Side-chain swaps in a minibinder against a bacterial metal-dependent hydrolase

The binder covered a mostly helical surface of a bacterial metal-dependent hydrolase, where nonpolar side chains lay among polar and positively charged ones. It had 63 residues and approached this surface through its second and third helices and the loop between them.

Target sequence: MSRKTSFNKATALKENVGKWATRIGVHPNRVQIQRMTKKWASCSTGGRICFSTDLLKEDRAFQEVVIVHELLHLRVPNHGKLFKSMMNAYLPHWETAVNGRVTRMCGY

Starting binder: NALEELRELYREFKRLGYEDGVELYKRFMKSLRKFKGDEKEKEELLELQVRSFKSIRRAALAQ

The predicted pose of the binder on its target:
Amino acid sequence: MSRKTSFNKATALKENVGKWATRIGVHPNRVQIQRMTKKWASCSTGGRICFSTDLLKEDRAFQEVVIVHELLHLRVPNHGKLFKSMMNAYLPHWETAVNGRVTRMCGY
Amino acid sequence: NALEELRELYREFKRLGYEDGVELYKRFMKSLRKFKGDEKEKEELLELQVRSFKSIRRAALAQ
Repeated sequence: MSRKTSFNKATALKENVGKWATRIGVHPNRVQIQRMTKKWASCSTGGRICFSTDLLKEDRAFQEVVIVHELLHLRVPNHGKLFKSMMNAYLPHWETAVNGRVTRMCGY
Repeated sequence: NALEELRELYREFKRLGYEDGVELYKRFMKSLRKFKGDEKEKEELLELQVRSFKSIRRAALAQ
């Protein structure tokens, strides 16, 4: 992926994060895209959310699953019943969009 | 109670013509009907959604 194409994809991802943050009603302090190999994204207690540069190569539907997943952690830190119910409300088809890419999804 | 608050926020989104909020309410209520948690967990889920809707309304009213 060329640097120019990667920059455009990073900008598009950040714009999509902003749109979803508005829809969910949360306000991340900082959104960054950086090299990460073990997770698709991470969220700090201070509201900093980091997305892997590998996510830029994935389809839009999967990008949105990762985005909504991380944004919801600003309200619901654990992957219990509450988290899953909120995911189902925002992205009713999120399991299909993951399409087997669960290994790098955010843990606890 | 949280359910009454959520329904009032939904009516407000309808009056404002905020289609994203109206659609989210419908999806959330569908998800709530399928929710297998106890009554305390259900109330917590409602409270989480009320906080989200209040934040959205605050942003809409600031315009």

Each round applied one or two swaps to the best design so far and was judged against it. All structures, and every gain, loss or lack of change described here, were computed rather than measured.

The first round combined S31Q and R51D. In the binder's second helix, Ser31 had hydrogen-bonded to target Ser85, while in the third, Arg51 lay close to target Arg75. The pair was predicted to be strongly advantageous and was kept. Gln31 hydrogen-bonded to target Asn88 and packed against it and Ala89, whereas Asp51 only grazed Arg75. Longer reach and relief from like-charge repulsion may both have helped, but their contributions could not be separated.

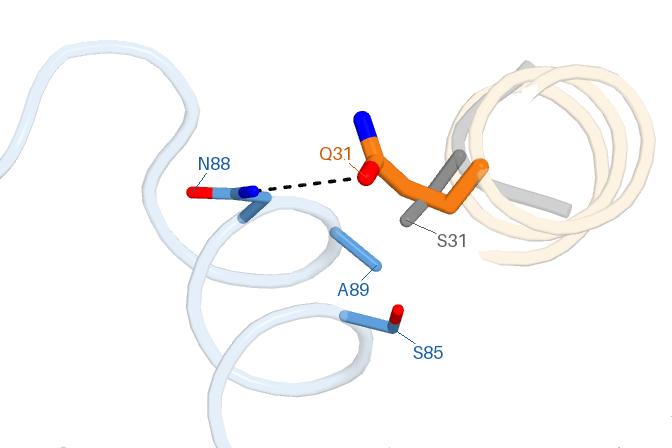
S31Q beside target Ser85, Asn88 and Ala89, with the old side chain gray, the new one orange and target residues blue. Dashes in these pictures mark polar contacts in a single prediction; a bond that most other predictions lack is treated as absent in the text.

Next, E44D shortened a third-helix glutamate that rested against target Leu82. The swap was predicted to be damaging and was dropped. Asp44 scarcely reached the leucine, suggesting that the extra methylene of glutamate had supplied useful packing.

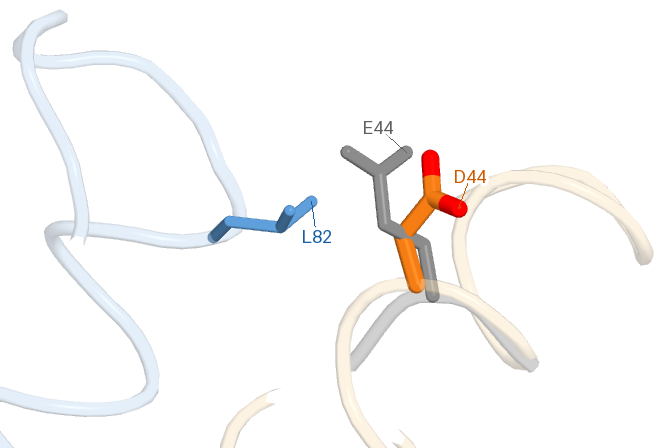
E44D beside target Leu82.

L45H replaced the neighbouring leucine, which packed against target Leu82, Ser85 and Met86. The prediction was strongly advantageous, and histidine was carried forward. His45 still met both nonpolar residues and hydrogen-bonded to Ser85, plausibly suiting a partly polar site. Elsewhere in the binder, Phe28 gained packing against target Ala89 and Tyr90, while Gln31 lost its hydrogen bond and Glu44 its packing, so the benefit may not have been purely local.

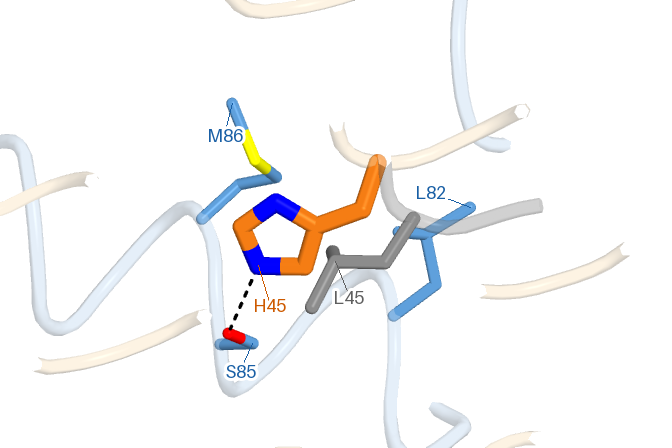
L45H among target Leu82, Ser85 and Met86.

In the fourth round, D51Y replaced an aspartate that by now formed a salt bridge with target Arg75. This was predicted to be tolerated, with little change, and Asp51 stayed. Tyr51 packed against the arginine, so contact with an aromatic ring could apparently substitute for charge pairing.

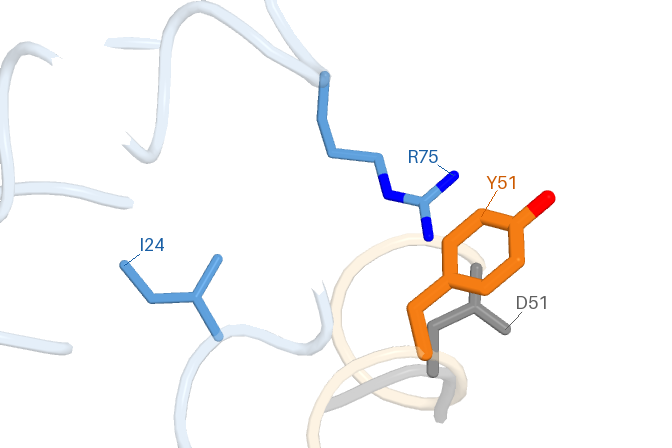
D51Y near target Ile24 and Arg75.

R27L was then paired with D51E. Arg27, in the second helix, lay against target Ala89 and Pro92 and hydrogen-bonded to the backbone of Tyr90; Asp51 paired with target Arg75. Together the swaps were predicted to be severely damaging and were discarded. No reliable binding arrangement emerged. Leucine could not have made the arginine's hydrogen bond, although the longer acid may also have contributed.

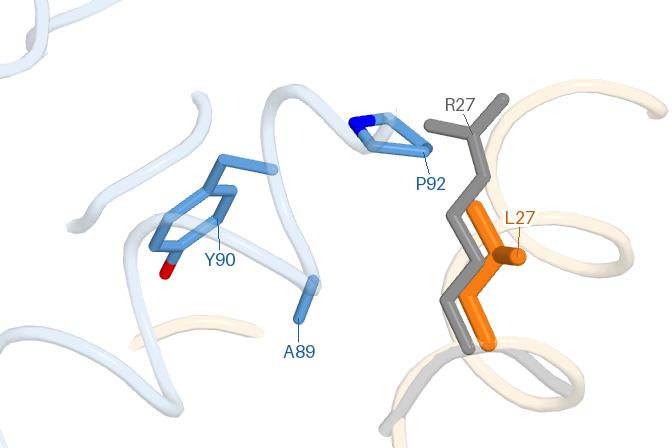
R27L near target Ala89, Tyr90 and Pro92.

The sixth round combined F28Y and E41D. The binder's Phe28 sat against target Met86, Ala89 and Tyr90, and its Glu41 formed a salt bridge with target Lys81. Predicted to be damaging, the pair was set aside. Tyr28 retained only Met86, and Asp41 lost the bridge, merely brushing target Leu82. A hydroxyl on a largely nonpolar patch, an acid too short for its partner, or both could explain the decline.

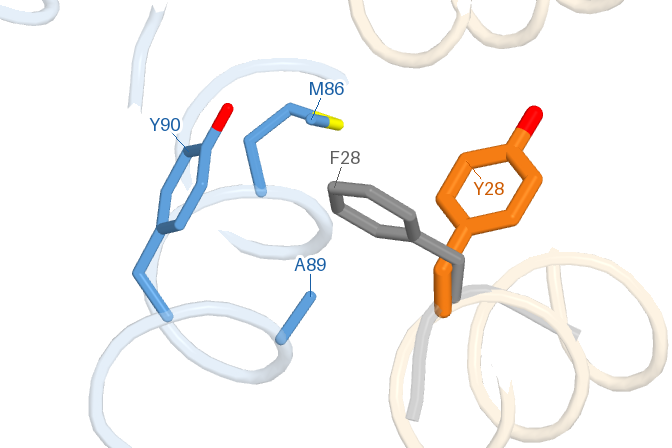
F28Y beside target Met86, Ala89 and Tyr90.

R27Q and L48R followed, altering the arginine at target Ala89, Tyr90 and Pro92 and a third-helix leucine nestled among target Arg75, Val76, Leu82 and Met86. The predicted effect was severely damaging, and neither was retained. The complex could not be modelled with confidence. Placing a positive charge among nonpolar groups and beside Arg75 was a plausible cause, but so was losing Arg27.

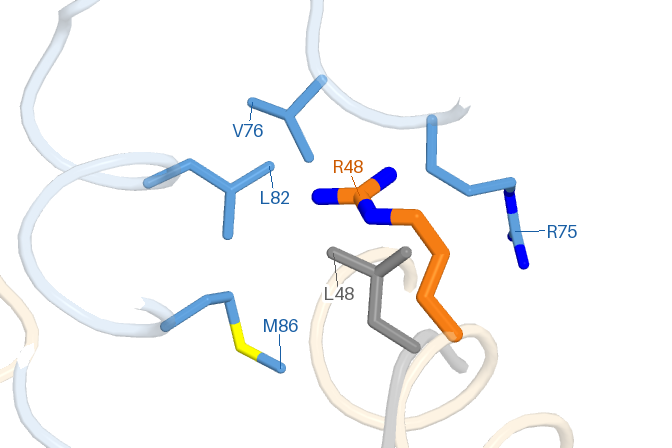
L48R among target Arg75, Val76, Leu82 and Met86.

R57A trimmed a third-helix arginine that had no stable contact with the target. The swap was predicted to be tolerated but brought no gain, and it was not adopted. Ala57 likewise had no steady partner, consistent with a position outside the interface, although binder Arg27 lost its backbone hydrogen bond.

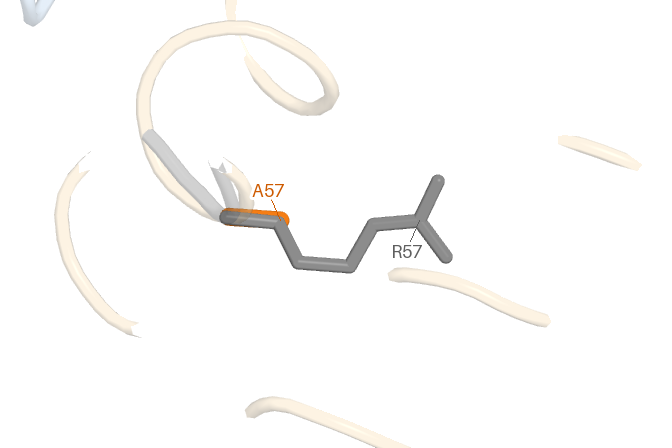
R57A, with no target residue close enough to draw.

The ninth round joined Q31F with F35Y. Gln31 packed against target Asn88 and Ala89, and Phe35, in the binder's loop, covered target Lys81, Leu82 and Ser85. This combination was predicted to be severely damaging and was abandoned. With no dependable model of the complex, crowding by the new ring or a poorly accommodated hydroxyl remained conjecture.

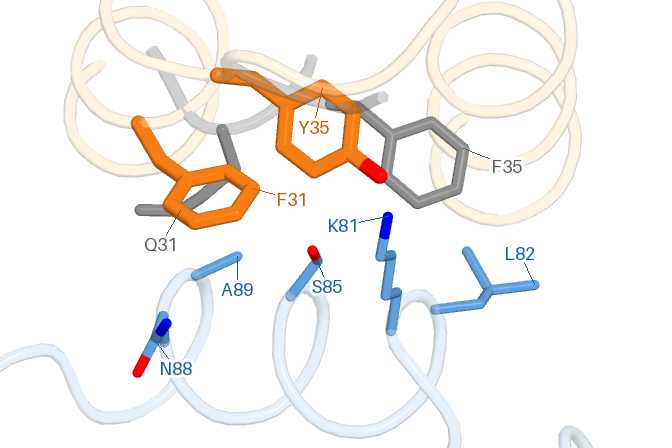
Q31F and F35Y near target Lys81, Leu82, Ser85, Asn88 and Ala89.

G37D and H45F changed a loop glycine that only skimmed target Lys81 and the histidine contacting target Leu82, Ser85 and Met86. They were predicted to be tolerated, leaving the best design so far in place. Asp37 found no lasting partner, while Phe45 packed against the histidine's former neighbours. Packing may have compensated for the lost hydrogen bond, perhaps helped by a new one from the backbone of binder Lys34 to target Lys81.

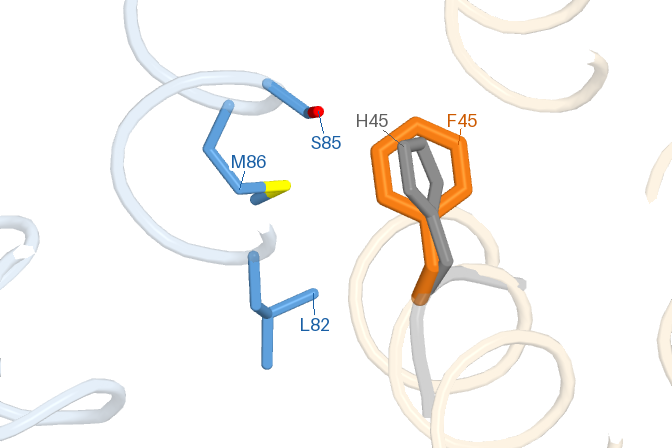
H45F among target Leu82, Ser85 and Met86.

R27Y was then tried with S52E. Arg27 contacted target Ala89, Tyr90 and Pro92, while Ser52, in the third helix, lay against target Ile24 and hydrogen-bonded to Tyr90 and the backbone of Arg23. The prediction was severely damaging, so both were dropped. No trustworthy placement of the binder was found. Glutamate may have been too large for the serine's niche, though its effect could not be separated from the loss of Arg27.

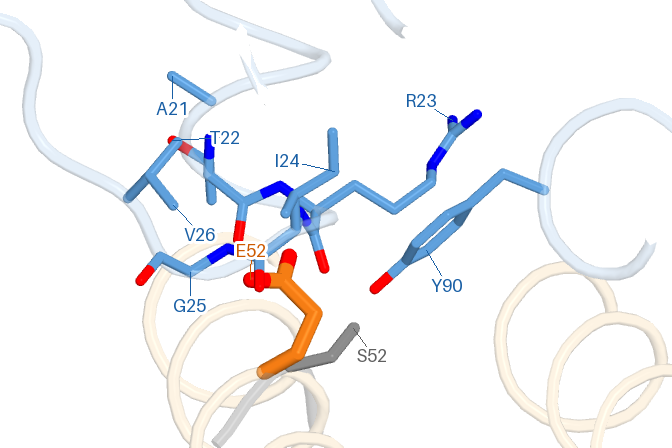
S52E beside the target stretch from Ala21 to Val26, and Tyr90.

The twelfth round introduced Q49S and A60K in the third helix, where Gln49 barely met target Met86 and Ala60 had no steady partner. The pair was predicted to be advantageous and entered the best design so far. Ser49 remained marginal, Lys60 made no stable contact, and binder Arg27 now lay near the like-charged target Arg23. These contacts did not explain the gain.

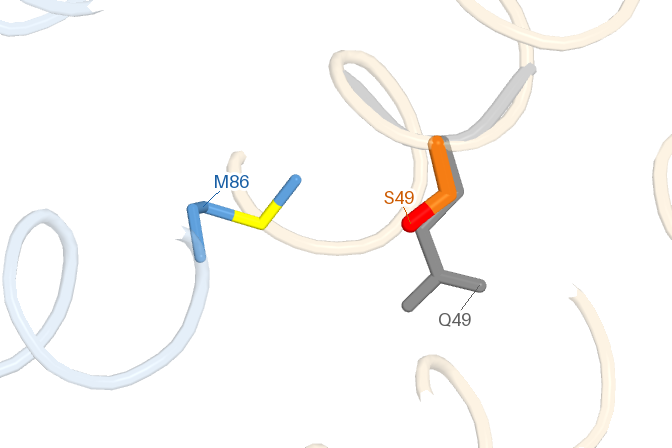
Q49S near target Met86.

E23A and K26F removed charges from second-helix positions with no consistent target contact. Their predicted effect was neutral, and they were not carried forward. Neither new side chain engaged the target, which probably explained the tolerance, although binder Arg27 gained a hydrogen bond to the backbone of target Ala89.

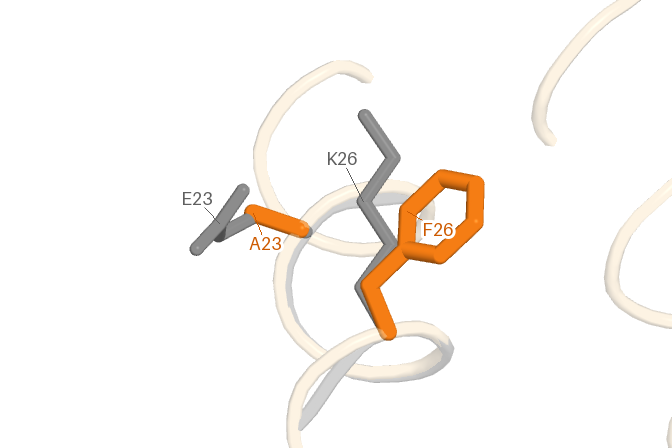
E23A and K26F, with no target residue close enough to draw.

Q31E and H45L came next, replacing the glutamine on target Asn88 and Ala89 and the histidine on target Leu82, Ser85 and Met86. The swaps were predicted to be tolerated, without improvement, and were not kept. Glu31 added packing against Ser85, and Leu45 recovered its original contacts, while binder Glu41 lost its salt bridge. Given the third round, this was unexpected. Glu31 may have offset a loss, or histidine's advantage may have depended on the surrounding sequence.

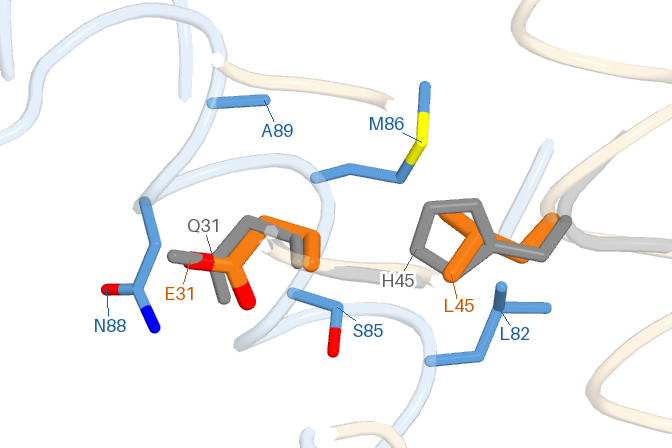
Q31E and H45L beside target Leu82, Ser85, Met86, Asn88 and Ala89.

S52V and S55A removed hydroxyls from the third helix. Ser52 had hydrogen-bonded to target Tyr90 and the backbone of Arg23, and Ser55 to the backbone of target Thr22. The result was predicted to be damaging, and the serines stayed. Val52 packed instead against target Arg75 and Ala55 against target Gly25, while binder Asp51 lost its salt bridge. Nonpolar contact seemed a poor substitute for these polar interactions.

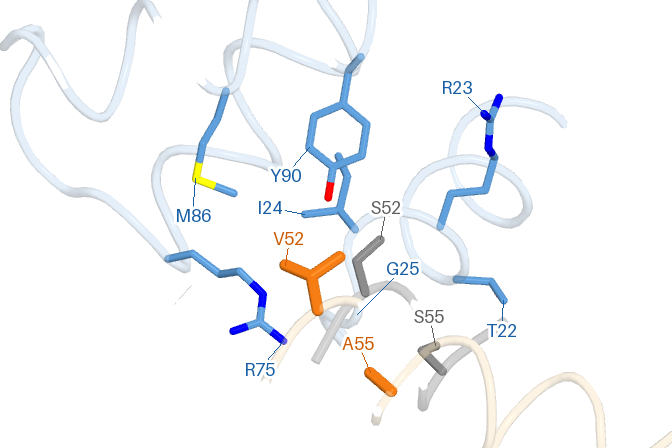
S52V and S55A near target Thr22, Arg23, Ile24, Gly25, Arg75 and Tyr90.

L24M and D51T altered a second-helix leucine resting on target Tyr90 and the aspartate paired with target Arg75. This pair was predicted to be damaging and was discarded. Met24 kept Tyr90 and also reached target Arg23, while Thr51 simply packed against Arg75. Threonine may have lacked the surface with which tyrosine had compensated for the salt bridge, but the more flexible methionine could also have been responsible.

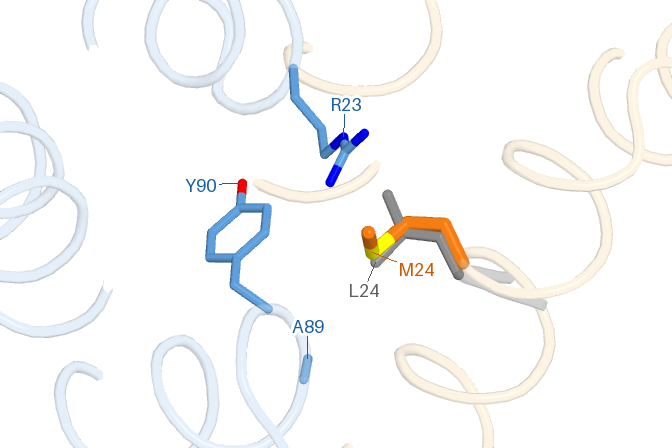
L24M near target Arg23, Ala89 and Tyr90.

S52W placed tryptophan where serine met target Arg23, Ile24 and Tyr90. Severely damaging in the prediction, it was not retained. The binder shifted, with Trp52 lying against target Leu72, Arg75, Val76, Leu82 and Met86, and binder Phe28 losing its packing on target Ala89 and Tyr90. The large ring apparently found room only by disturbing the established interface.

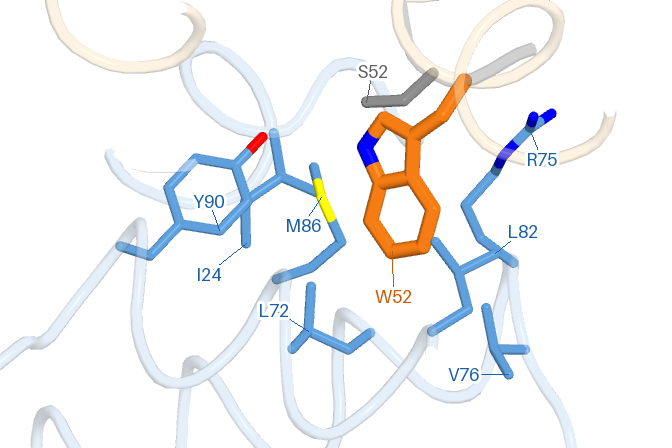
S52W with target Ile24, Leu72, Arg75, Val76, Leu82, Met86 and Tyr90.

The best design overall came from the twelfth round and carried S31Q, L45H, Q49S, R51D and A60K. It was predicted to be far better than the start, with a confidently modelled interface.

Final binder: NALEELRELYREFKRLGYEDGVELYKRFMKQLRKFKGDEKEKEEHLELSVDSFKSIRRAKLAQ

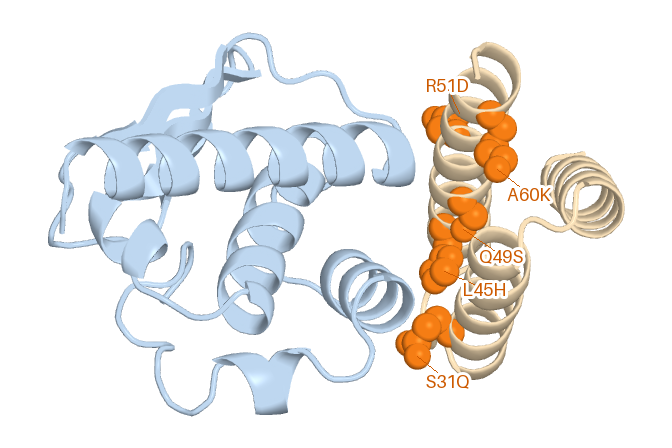
The final complex, with the target pale blue, the binder pale orange and side chains differing from the start as orange spheres.

The predictions favored nonpolar coverage of the target surface from Val76 to Tyr90, supplied by binder Leu24, Phe28, Phe35 and Leu48, with Gln31 reaching target Asn88 and Ala89. Histidine suited binder position 45, although phenylalanine and leucine were tolerated in combination with other swaps. Opposite target Arg75, position 51 did best with aspartate or tyrosine, and Glu41 had the length to pair with target Lys81. Small hydroxyl-bearing side chains were favored at binder positions 52 and 55, beside the target backbone at Thr22 and Arg23. Arg27 appeared worth preserving, since every variant lacking it fared far worse, though always with a second swap.

The clearest changes to avoid were tryptophan at binder position 52 and shortening of Glu44. Paired swaps also cautioned against positive charge near target Arg75, an aromatic ring at binder position 31, and tyrosine in place of either interface phenylalanine.